# Substitutions at the interface of a minibinder and an NHL repeat-containing protein

Target, an NHL repeat-containing protein from Bdelloidea: MGDYHQVTKQSLDDANTITTIAGTNFAGSASNMLNTPYGIFVDNNFNLYVADCGNNRVQFFLFGESEGTTVAGSEAAISFPLSCPTAVTVDGADYLFIVDSGNNRIIKSSAEGFQCVIGCSTAYGSAADQLASPWTLAFDHQGSIFVADTNNGRLQKFDIATNSCGESNHI

Starting minibinder, 66 residues: MSLIAALRAKLPGKKILEVIYSSPLPDDDDDTRGPVAVIVREDGRVRVVNFALIGRDDDGNLRFIN

The predicted pose of the binder on its target:
């Protein structure tokens, strides 16, 4: 029994119906396949973003479609190399934030492409500006980002709005 | 506490319609993982809430970033 390589929807109706909405039971890199997918994000139009770790990419699926488009990674329209992305989220301005776990960093999309915003030395470490196999992230109500910095056993709070390399302090 | 029960506790006043996740939902010994998306109805409207799970605490309760 291997991993399922898919994204699942469970409806809480009388039948508790379970359906596959992205991927298959087999690992692969085709546009309808996934390999070791971890994190997902669903936008307000019910479209799906998938952190497709084994394929080093983020896939985007329009609601109801089984064929995805690569929106981040070496094969994206604006190429940017990733290593086992494990999470993706979209901010209020529709920019992606990606946990590039294999490179110990957080990547943000922008009008100019992709740029690192946290952990940009890529060094695996515990310094305040380093991460150790970060796993997931979320925004709080004030727009700060929290990163699950897994192998340091900590949640790190970052204020991306200041995007400061120095003393950007935010409570 | 089960995933559905934990999600209901995070979503007072909202009816959970669907839960979206990657990988099978694990049983009680999994310290998993990752975001889940929850489709809810509130005041006649349908919307999405995305959660990031970061495992279980020492009491076995699911932990969320948000």
């Amino acid at each position: 029994m291997g991993d399922y390589h898919q994204v699942t929807k469970q409806s809480l109706d009388d039948a508790n119906t379970i359906t596959t909405i992205a991927g298959t039971n087999f690992a692969g890199s085709a546009s309808n396949m996934l390999n070791t997918p971890y994190g997902i994000f669903v936008d307000n139009n019910f479209n799906l973003y998938v952190a497709d770790c084994g394929n080093n990419r983020v896939q985007f699926f329009l609601f109801g479609e089984s064929e995805g488009t690569t929106v981040a990674g070496s094969e994206a329209a604006i190429s940017f190399p990733l290593s086992c992305p494990t999470a993706v989220t979209v901010d209020g301005a529709d920019y992606l934030f990606i946990v590039d776990s294999g490179n110990n960093r957080i990547i943000k999309s922008s009008a100019e492409g992709f740029q690192c915003v946290i952990g940009c030395s890529t060094a695996y470490g515990s310094a305040a500006d380093q991460l150790a196999s970060p796993w997931t992230l979320a925004f709080d109500h004030q727009g700060s980002i929290f990163v699950a910095d897994t192998n340091n056993g900590r949640l790190q709070k970052f204020d991306i709005a200041t995007n400061s390399c120095g003393e950007s302090n935010h409570i | 506490m089960s995933l559905i029960a934990a999600l209901r506790a995070k979503l007072p006043g909202k009816k959970i319609l669907e839960v979206i996740y990657s990988s099978p939902l694990p049983d009680d010994d999994d310290d998993t993982r990752g975001p889940v998306a929850v489709i809810v109805r509130e005041d006649g409207r349908v919307r999405v809430v995305n959660f990031a799970l970061i495992g279980r605490d020492d009491d076995g309760n699911l932990r969320f970033i948000n």

In the starting model, the binder's first strand and the loop after it paired through backbone hydrogen bonds with target residues Q6 to L12. The second and third strands covered the target's G39 to F46 segment, while binder I65, in the C-terminal loop, rested in a hydrophobic patch formed by target L137, A138, F146 and L155.

The structures and binding outcomes described here were all computed, not measured. Each variant was compared with its parent, the best design up to that point.

## The central site around target Y38 and G39

The first variant combined S22W with N66V and scored below the starting design. Binder S22 had lain against target P37 and Y38 and hydrogen-bonded to the Y38 backbone. The tryptophan kept both neighbours, reached target M1 and bonded instead to the backbones of Y4 and P37. Binder position 66 stayed at the fringe of the interface. The large indole may have been awkward to accommodate, but the contacts did not show a clear cause, and neither substitution was tested alone.

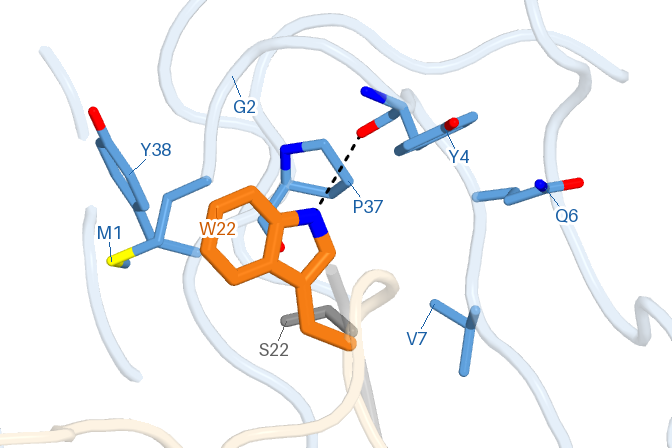
Binder S22W, with the old side chain in gray, the new one in orange and target residues, including M1, Y4, P37 and Y38, in blue. Only one of the repeated predictions is pictured each time, with dashes for its possible hydrogen bonds; a bond that most other predictions lack is treated as absent in the text.

P35Q, in the second strand, was predicted to improve binding. The proline had contacted only target G39. Glutamine extended to target I40 and A87 and formed hydrogen bonds with T89 and with the backbones of I40 and V88. Its amide can both donate and accept hydrogen bonds, so it probably satisfied target backbone groups that a proline ring could not. This variant became the parent.

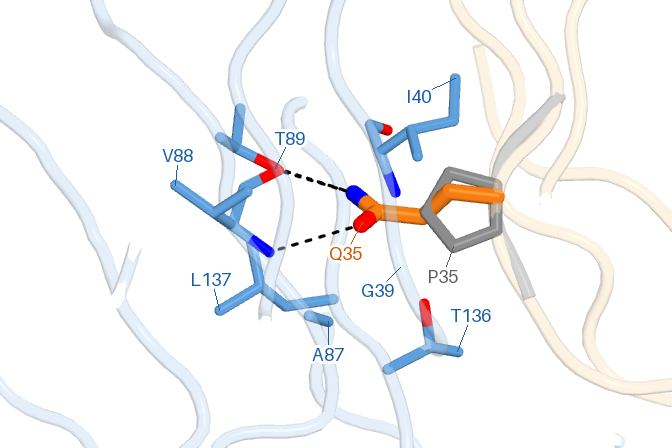
Binder P35Q with target G39, I40, A87, V88 and T89.

## The paired strand and the surface at target F41

V19L together with R47I left predicted binding about the same. Binder position 19 held target Q10 through a backbone hydrogen bond, which leucine made just as valine had. Position 47, in the third strand, had no lasting contact with the target as either arginine or isoleucine. Neither substitution was kept.

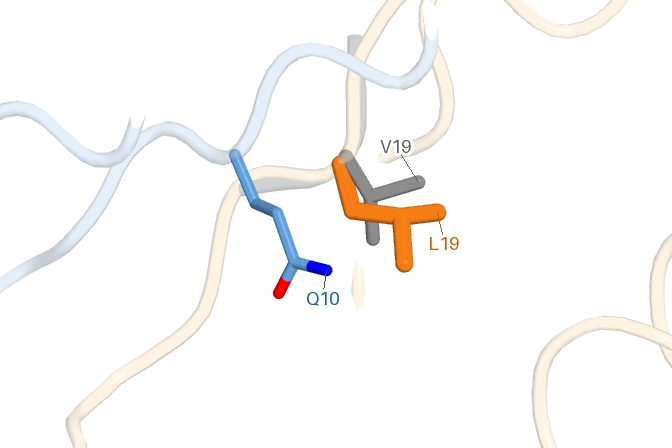
Binder V19L beside target Q10.

The third-strand substitution N50I scored level with the parent and was not retained. Asparagine had leaned on target F41 and hydrogen-bonded to the V42 backbone, whereas isoleucine made nonpolar contact with both residues. The added hydrophobic contact may have offset the lost bond, although contacts also shifted at binder S23 and P24.

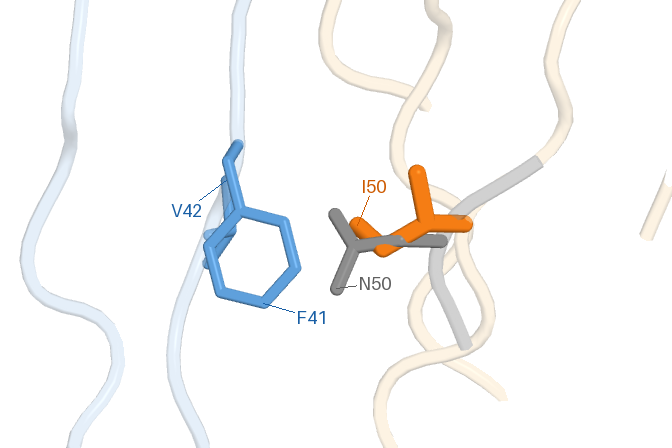
Binder N50I with target F41 and V42.

With I16E, in the first strand, no appreciable change in binding was predicted. The isoleucine had rested on target L12, while the glutamate only grazed target D13. Binder L17 and V19 came into contact with L12 in the new model, which may have compensated. The parent still carried P35Q alone.

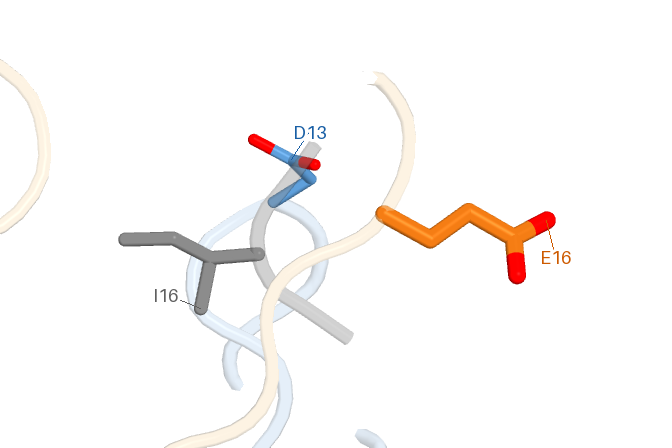
Binder I16E near target D13, with the old binder laid onto the new pose.

## The hydrophobic patch and the flanks of the interface

A variant carrying S22V and I65L was predicted to bind more tightly than the parent. Binder V22 stayed against target P37 and Y38 but gave up the serine's hydrogen bond. In the parent, I65 had touched target A138, F146 and L155; leucine kept these and added T136 and L137, and binder N66 settled against target A138. Leucine branches farther from the backbone than isoleucine and may have fitted the patch better, but the gain could not be assigned to either substitution alone. Both were carried forward with P35Q in the new parent.

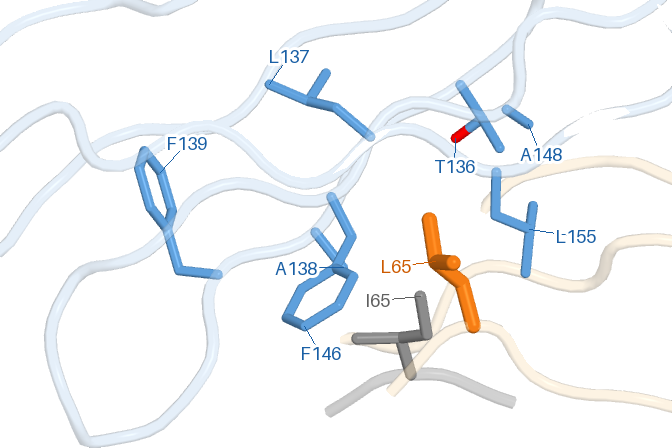
Binder I65L among target T136, L137, A138, F146 and L155.

Pairing E18D with A52S was expected neither to help nor to hurt. The shorter aspartate lost the salt bridge to target K9 but still touched that residue and hydrogen-bonded to target S11. In the third strand, binder A52 had only brushed target T136 and L137, and serine formed hydrogen bonds with T136 and the L137 backbone. This variant alone could not distinguish two neutral changes from two that cancelled, and it was not kept.

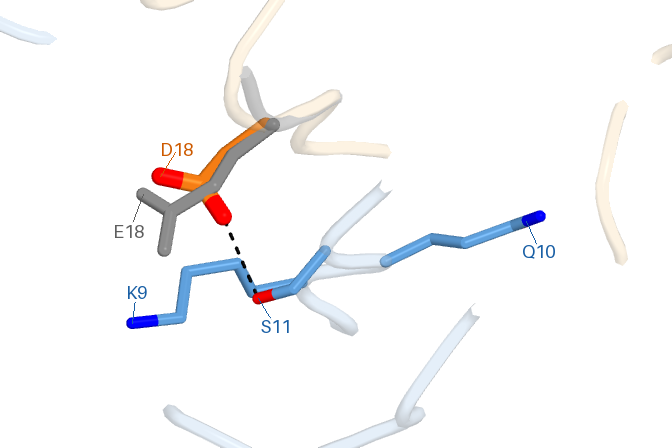
Binder E18D with target K9, Q10 and S11.

L65V was predicted to weaken binding. Leucine had spanned target T136, L137, A138, F146 and L155, but valine reached only A138, and binder N66 lost its own contact with that residue. Since both side chains are nonpolar, the result suggested that this patch needed reach as well as hydrophobicity. L65 was retained.

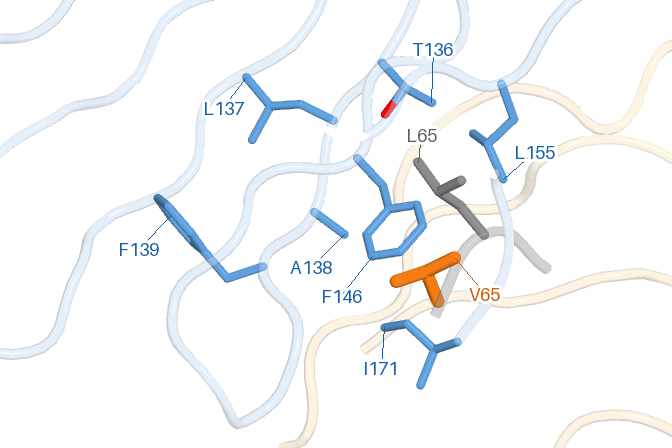
Binder L65V with target T136, L137, A138, F146 and L155.

The combination of D28P and A52S scored about the same as the parent. Binder position 28 lay in a loop and did not engage the target consistently before or after substitution. S52 again hydrogen-bonded to target T136 and the L137 backbone, without evident benefit, and the parent was unchanged.

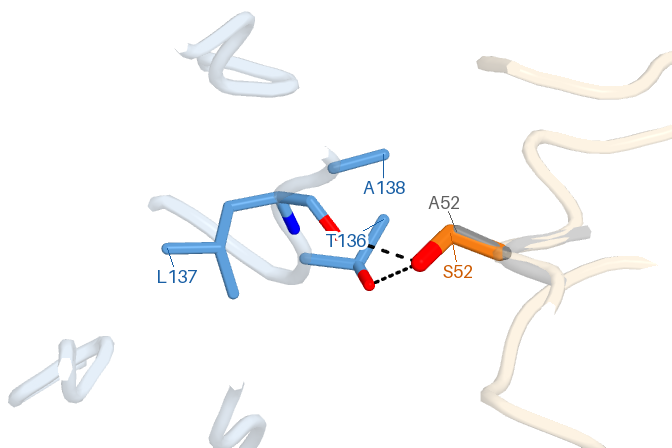
Binder A52S with target T136, L137 and A138.

On its own, E18D had little effect on predicted binding. The aspartate preserved contact with target K9 and the hydrogen bond to S11, but it lost the salt bridge and sat near the like charge of target D13. The salt bridge thus appeared to contribute little, as is common for ion pairs that compete with water. The parent kept E18.

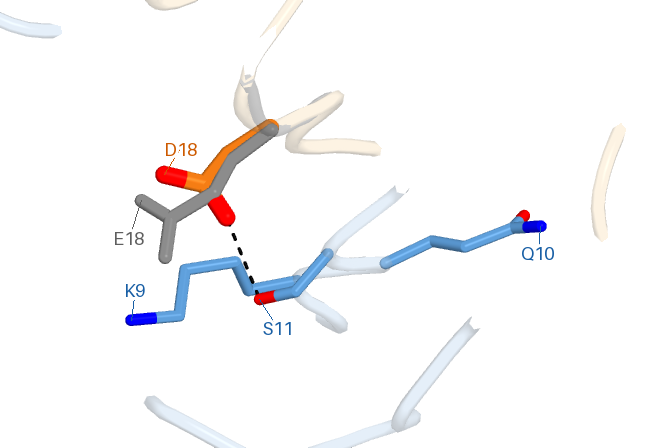
Binder E18D alongside target K9, Q10 and S11.

A52S alone also scored on a par with the parent. As before, the hydroxyl turned a marginal alanine contact into hydrogen bonds with target T136 and the L137 backbone. A polar group must shed water to form such bonds, and here the exchange may have been roughly even. The substitution was not adopted.

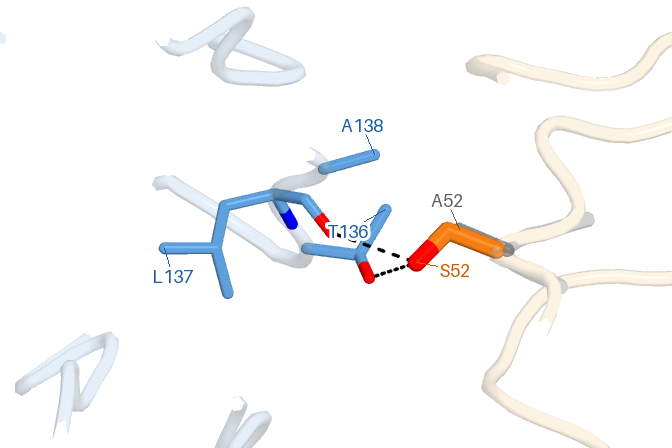
The single binder substitution A52S near target T136, L137 and A138.

When I16V accompanied A52S, the variant was predicted to bind about as well as the parent. Valine maintained the isoleucine's contact with target L12, suggesting that a smaller nonpolar side chain sufficed there. The serine repeated its hydrogen bonds to target T136 and L137. Neither change was carried forward.

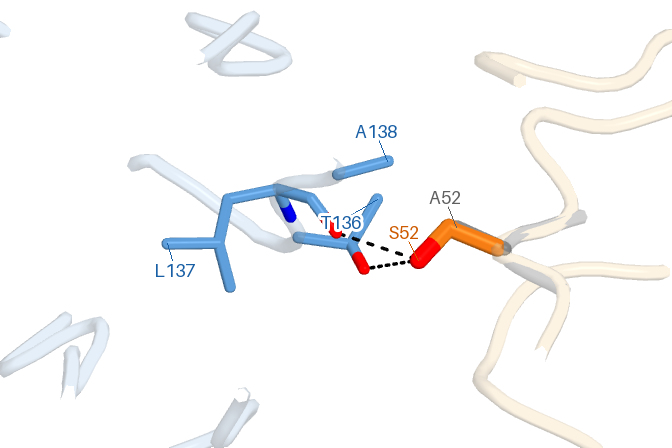
Binder A52S facing target T136, L137 and A138.

K14A made no appreciable difference to predicted binding and was not kept. This binder loop position made no persistent contact with the target as lysine or as alanine, so removing its charge and most of its side chain took nothing directly from the interface.

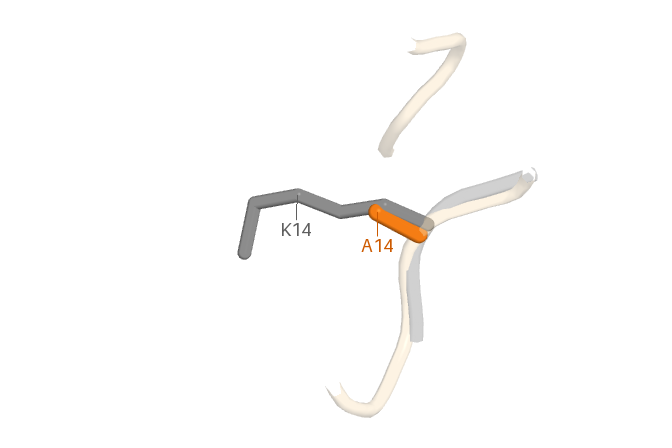
Binder K14A, with no target residue close enough to be drawn.

## The central site and the neighbouring strand pair

V22F was predicted to impair binding. Valine had contacted both target P37 and Y38, whereas phenylalanine, despite its size, retained only P37. Together with the earlier tryptophan-containing variant, this suggested that the site suited a compact side chain better than an aromatic ring. V22 stayed in the parent.

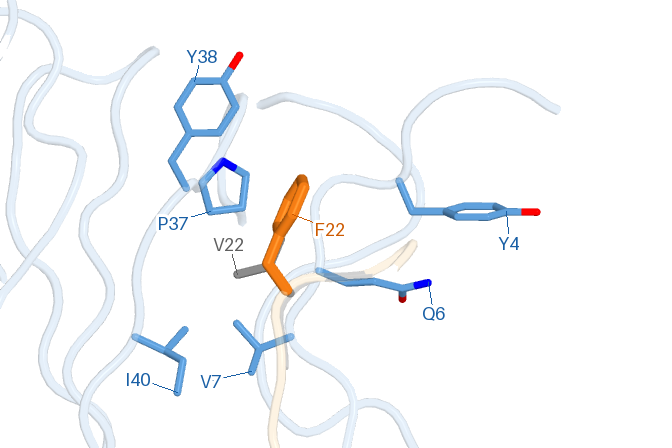
Binder V22F with target Y4, Q6, V7, P37, Y38 and I40.

The loop substitution R33I scored close to the parent. Arginine had lain against target W135, and isoleucine made no regular contact with the target. Although arginine can interact favourably with an aromatic ring, this particular contact appeared dispensable. The parent remained as it was.

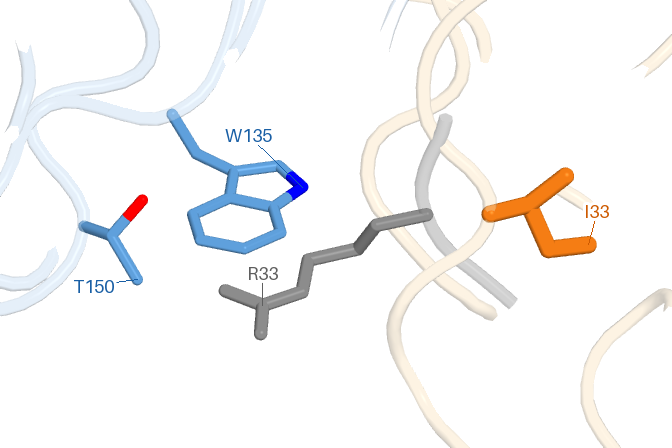
Binder R33I with target W135 and T150.

Q35F and N50D together scored far below the parent. Phenylalanine touched target Y38, G39, A87, W135 and T136 but could not reproduce the glutamine's hydrogen bonds to the I40 and V88 backbones. Binder D50 lost the bond to the target V42 backbone and scarcely reached F41; unlike asparagine, a charged aspartate has no side-chain donor. Binder L65 also lost contact with target L137 and A138. The loss of hydrogen bonds to the target backbone was a plausible cause, though the share due to each substitution was unresolved.

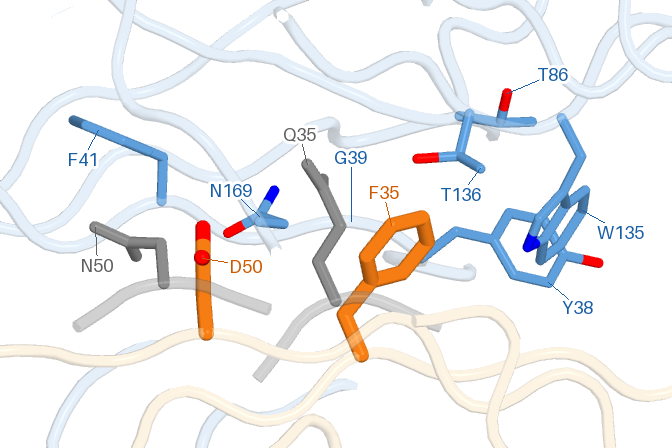
Binder Q35F and N50D with target Y38, G39, F41, W135 and T136.

V19E was expected to hurt binding. The glutamate gained a salt bridge with target K9 and a hydrogen bond with S11, but the valine's backbone bond to target Q10 was lost. Binder I20 now paired with Q10, and binder E18 replaced L17 opposite target L12, so this stretch of strand had slipped by one residue. Binder I16 also came away from L12. The altered register probably cost more than the salt bridge supplied, consistent with the neutral leucine-containing variant, which had preserved the pairing.

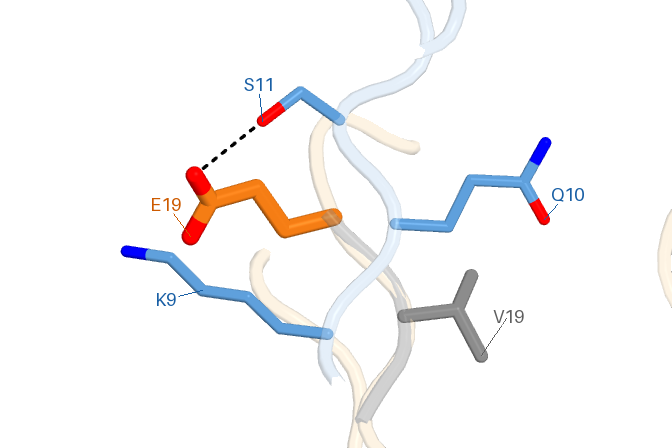
Binder V19E with target K9, Q10 and S11.

The Q35L variant was predicted to bind far more weakly than the parent. Leucine still touched target G39 and I40, but it lost the contact with A87 and the hydrogen bonds to the I40 and V88 backbones. Because leucine is similar to glutamine in size, this single substitution pointed to the amide as the important feature. A nonpolar group may have covered those backbone atoms while leaving them without partners.

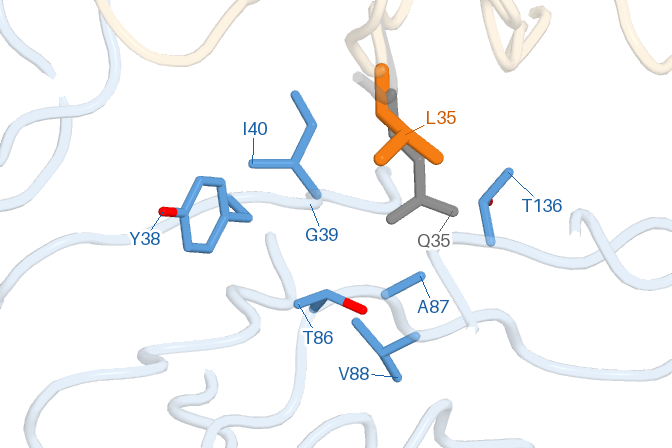
Binder Q35L with target G39, I40, A87 and V88.

Q35W scored below the parent. Tryptophan kept contact with target G39 and A87 and hydrogen-bonded to T136, but it too lacked the bonds to the I40 and V88 backbones. Its new polar contact may explain why the predicted penalty was smaller than with leucine, yet it did not make up for the glutamine.

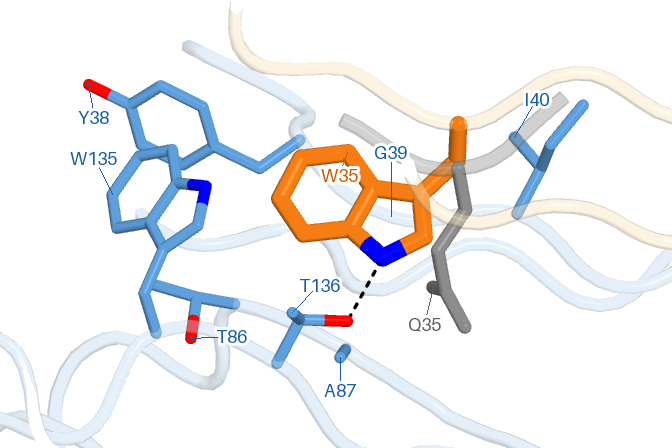
Binder Q35W with target G39, I40, A87, W135 and T136.

## The interface as a whole

The best design carried S22V, P35Q and I65L. It scored far above the starting design, and its interface was predicted with confidence.

Final sequence: MSLIAALRAKLPGKKILEVIYVSPLPDDDDDTRGQVAVIVREDGRVRVVNFALIGRDDDGNLRFLN

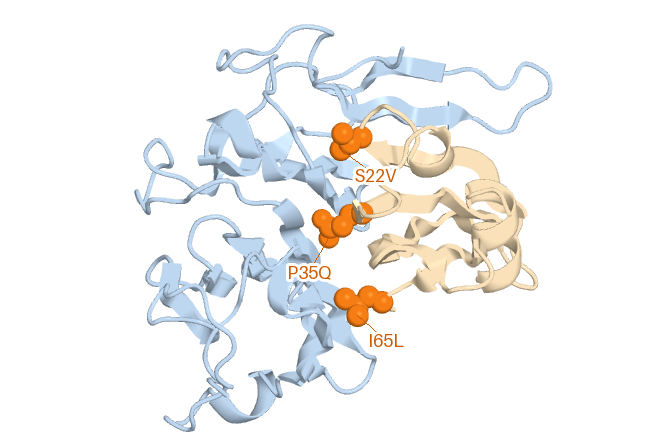
The whole final complex, with the target in pale blue, the binder in pale orange and the side chains changed by S22V, P35Q and I65L as orange spheres.

The predictions favoured a binder whose first strand paired in register with the target, with backbone hydrogen bonds from binder positions 17, 19, 21 and 23 to target L12, Q10, T8 and Q6. Valine or leucine at position 19 preserved this arrangement. Binder A37, I39, V46 and V48 provided nonpolar cover for target V42 and F46, although these positions were never varied.

The clearest side-chain preference was for glutamine at binder position 35, where an amide could bond to the backbones of target I40 and V88. The models also favoured a nonpolar residue with the reach of leucine at position 65, spanning the patch around target F146 and L155, and a compact residue such as valine at position 22, against target P37 and Y38. They disfavoured leucine or aromatic residues at binder position 35, aromatic bulk at 22, shortening to valine at 65 and glutamate at 19. The salt bridge from binder E18, the contact of R33 with target W135 and extra hydrogen bonds from position 52 counted for little in predicted binding.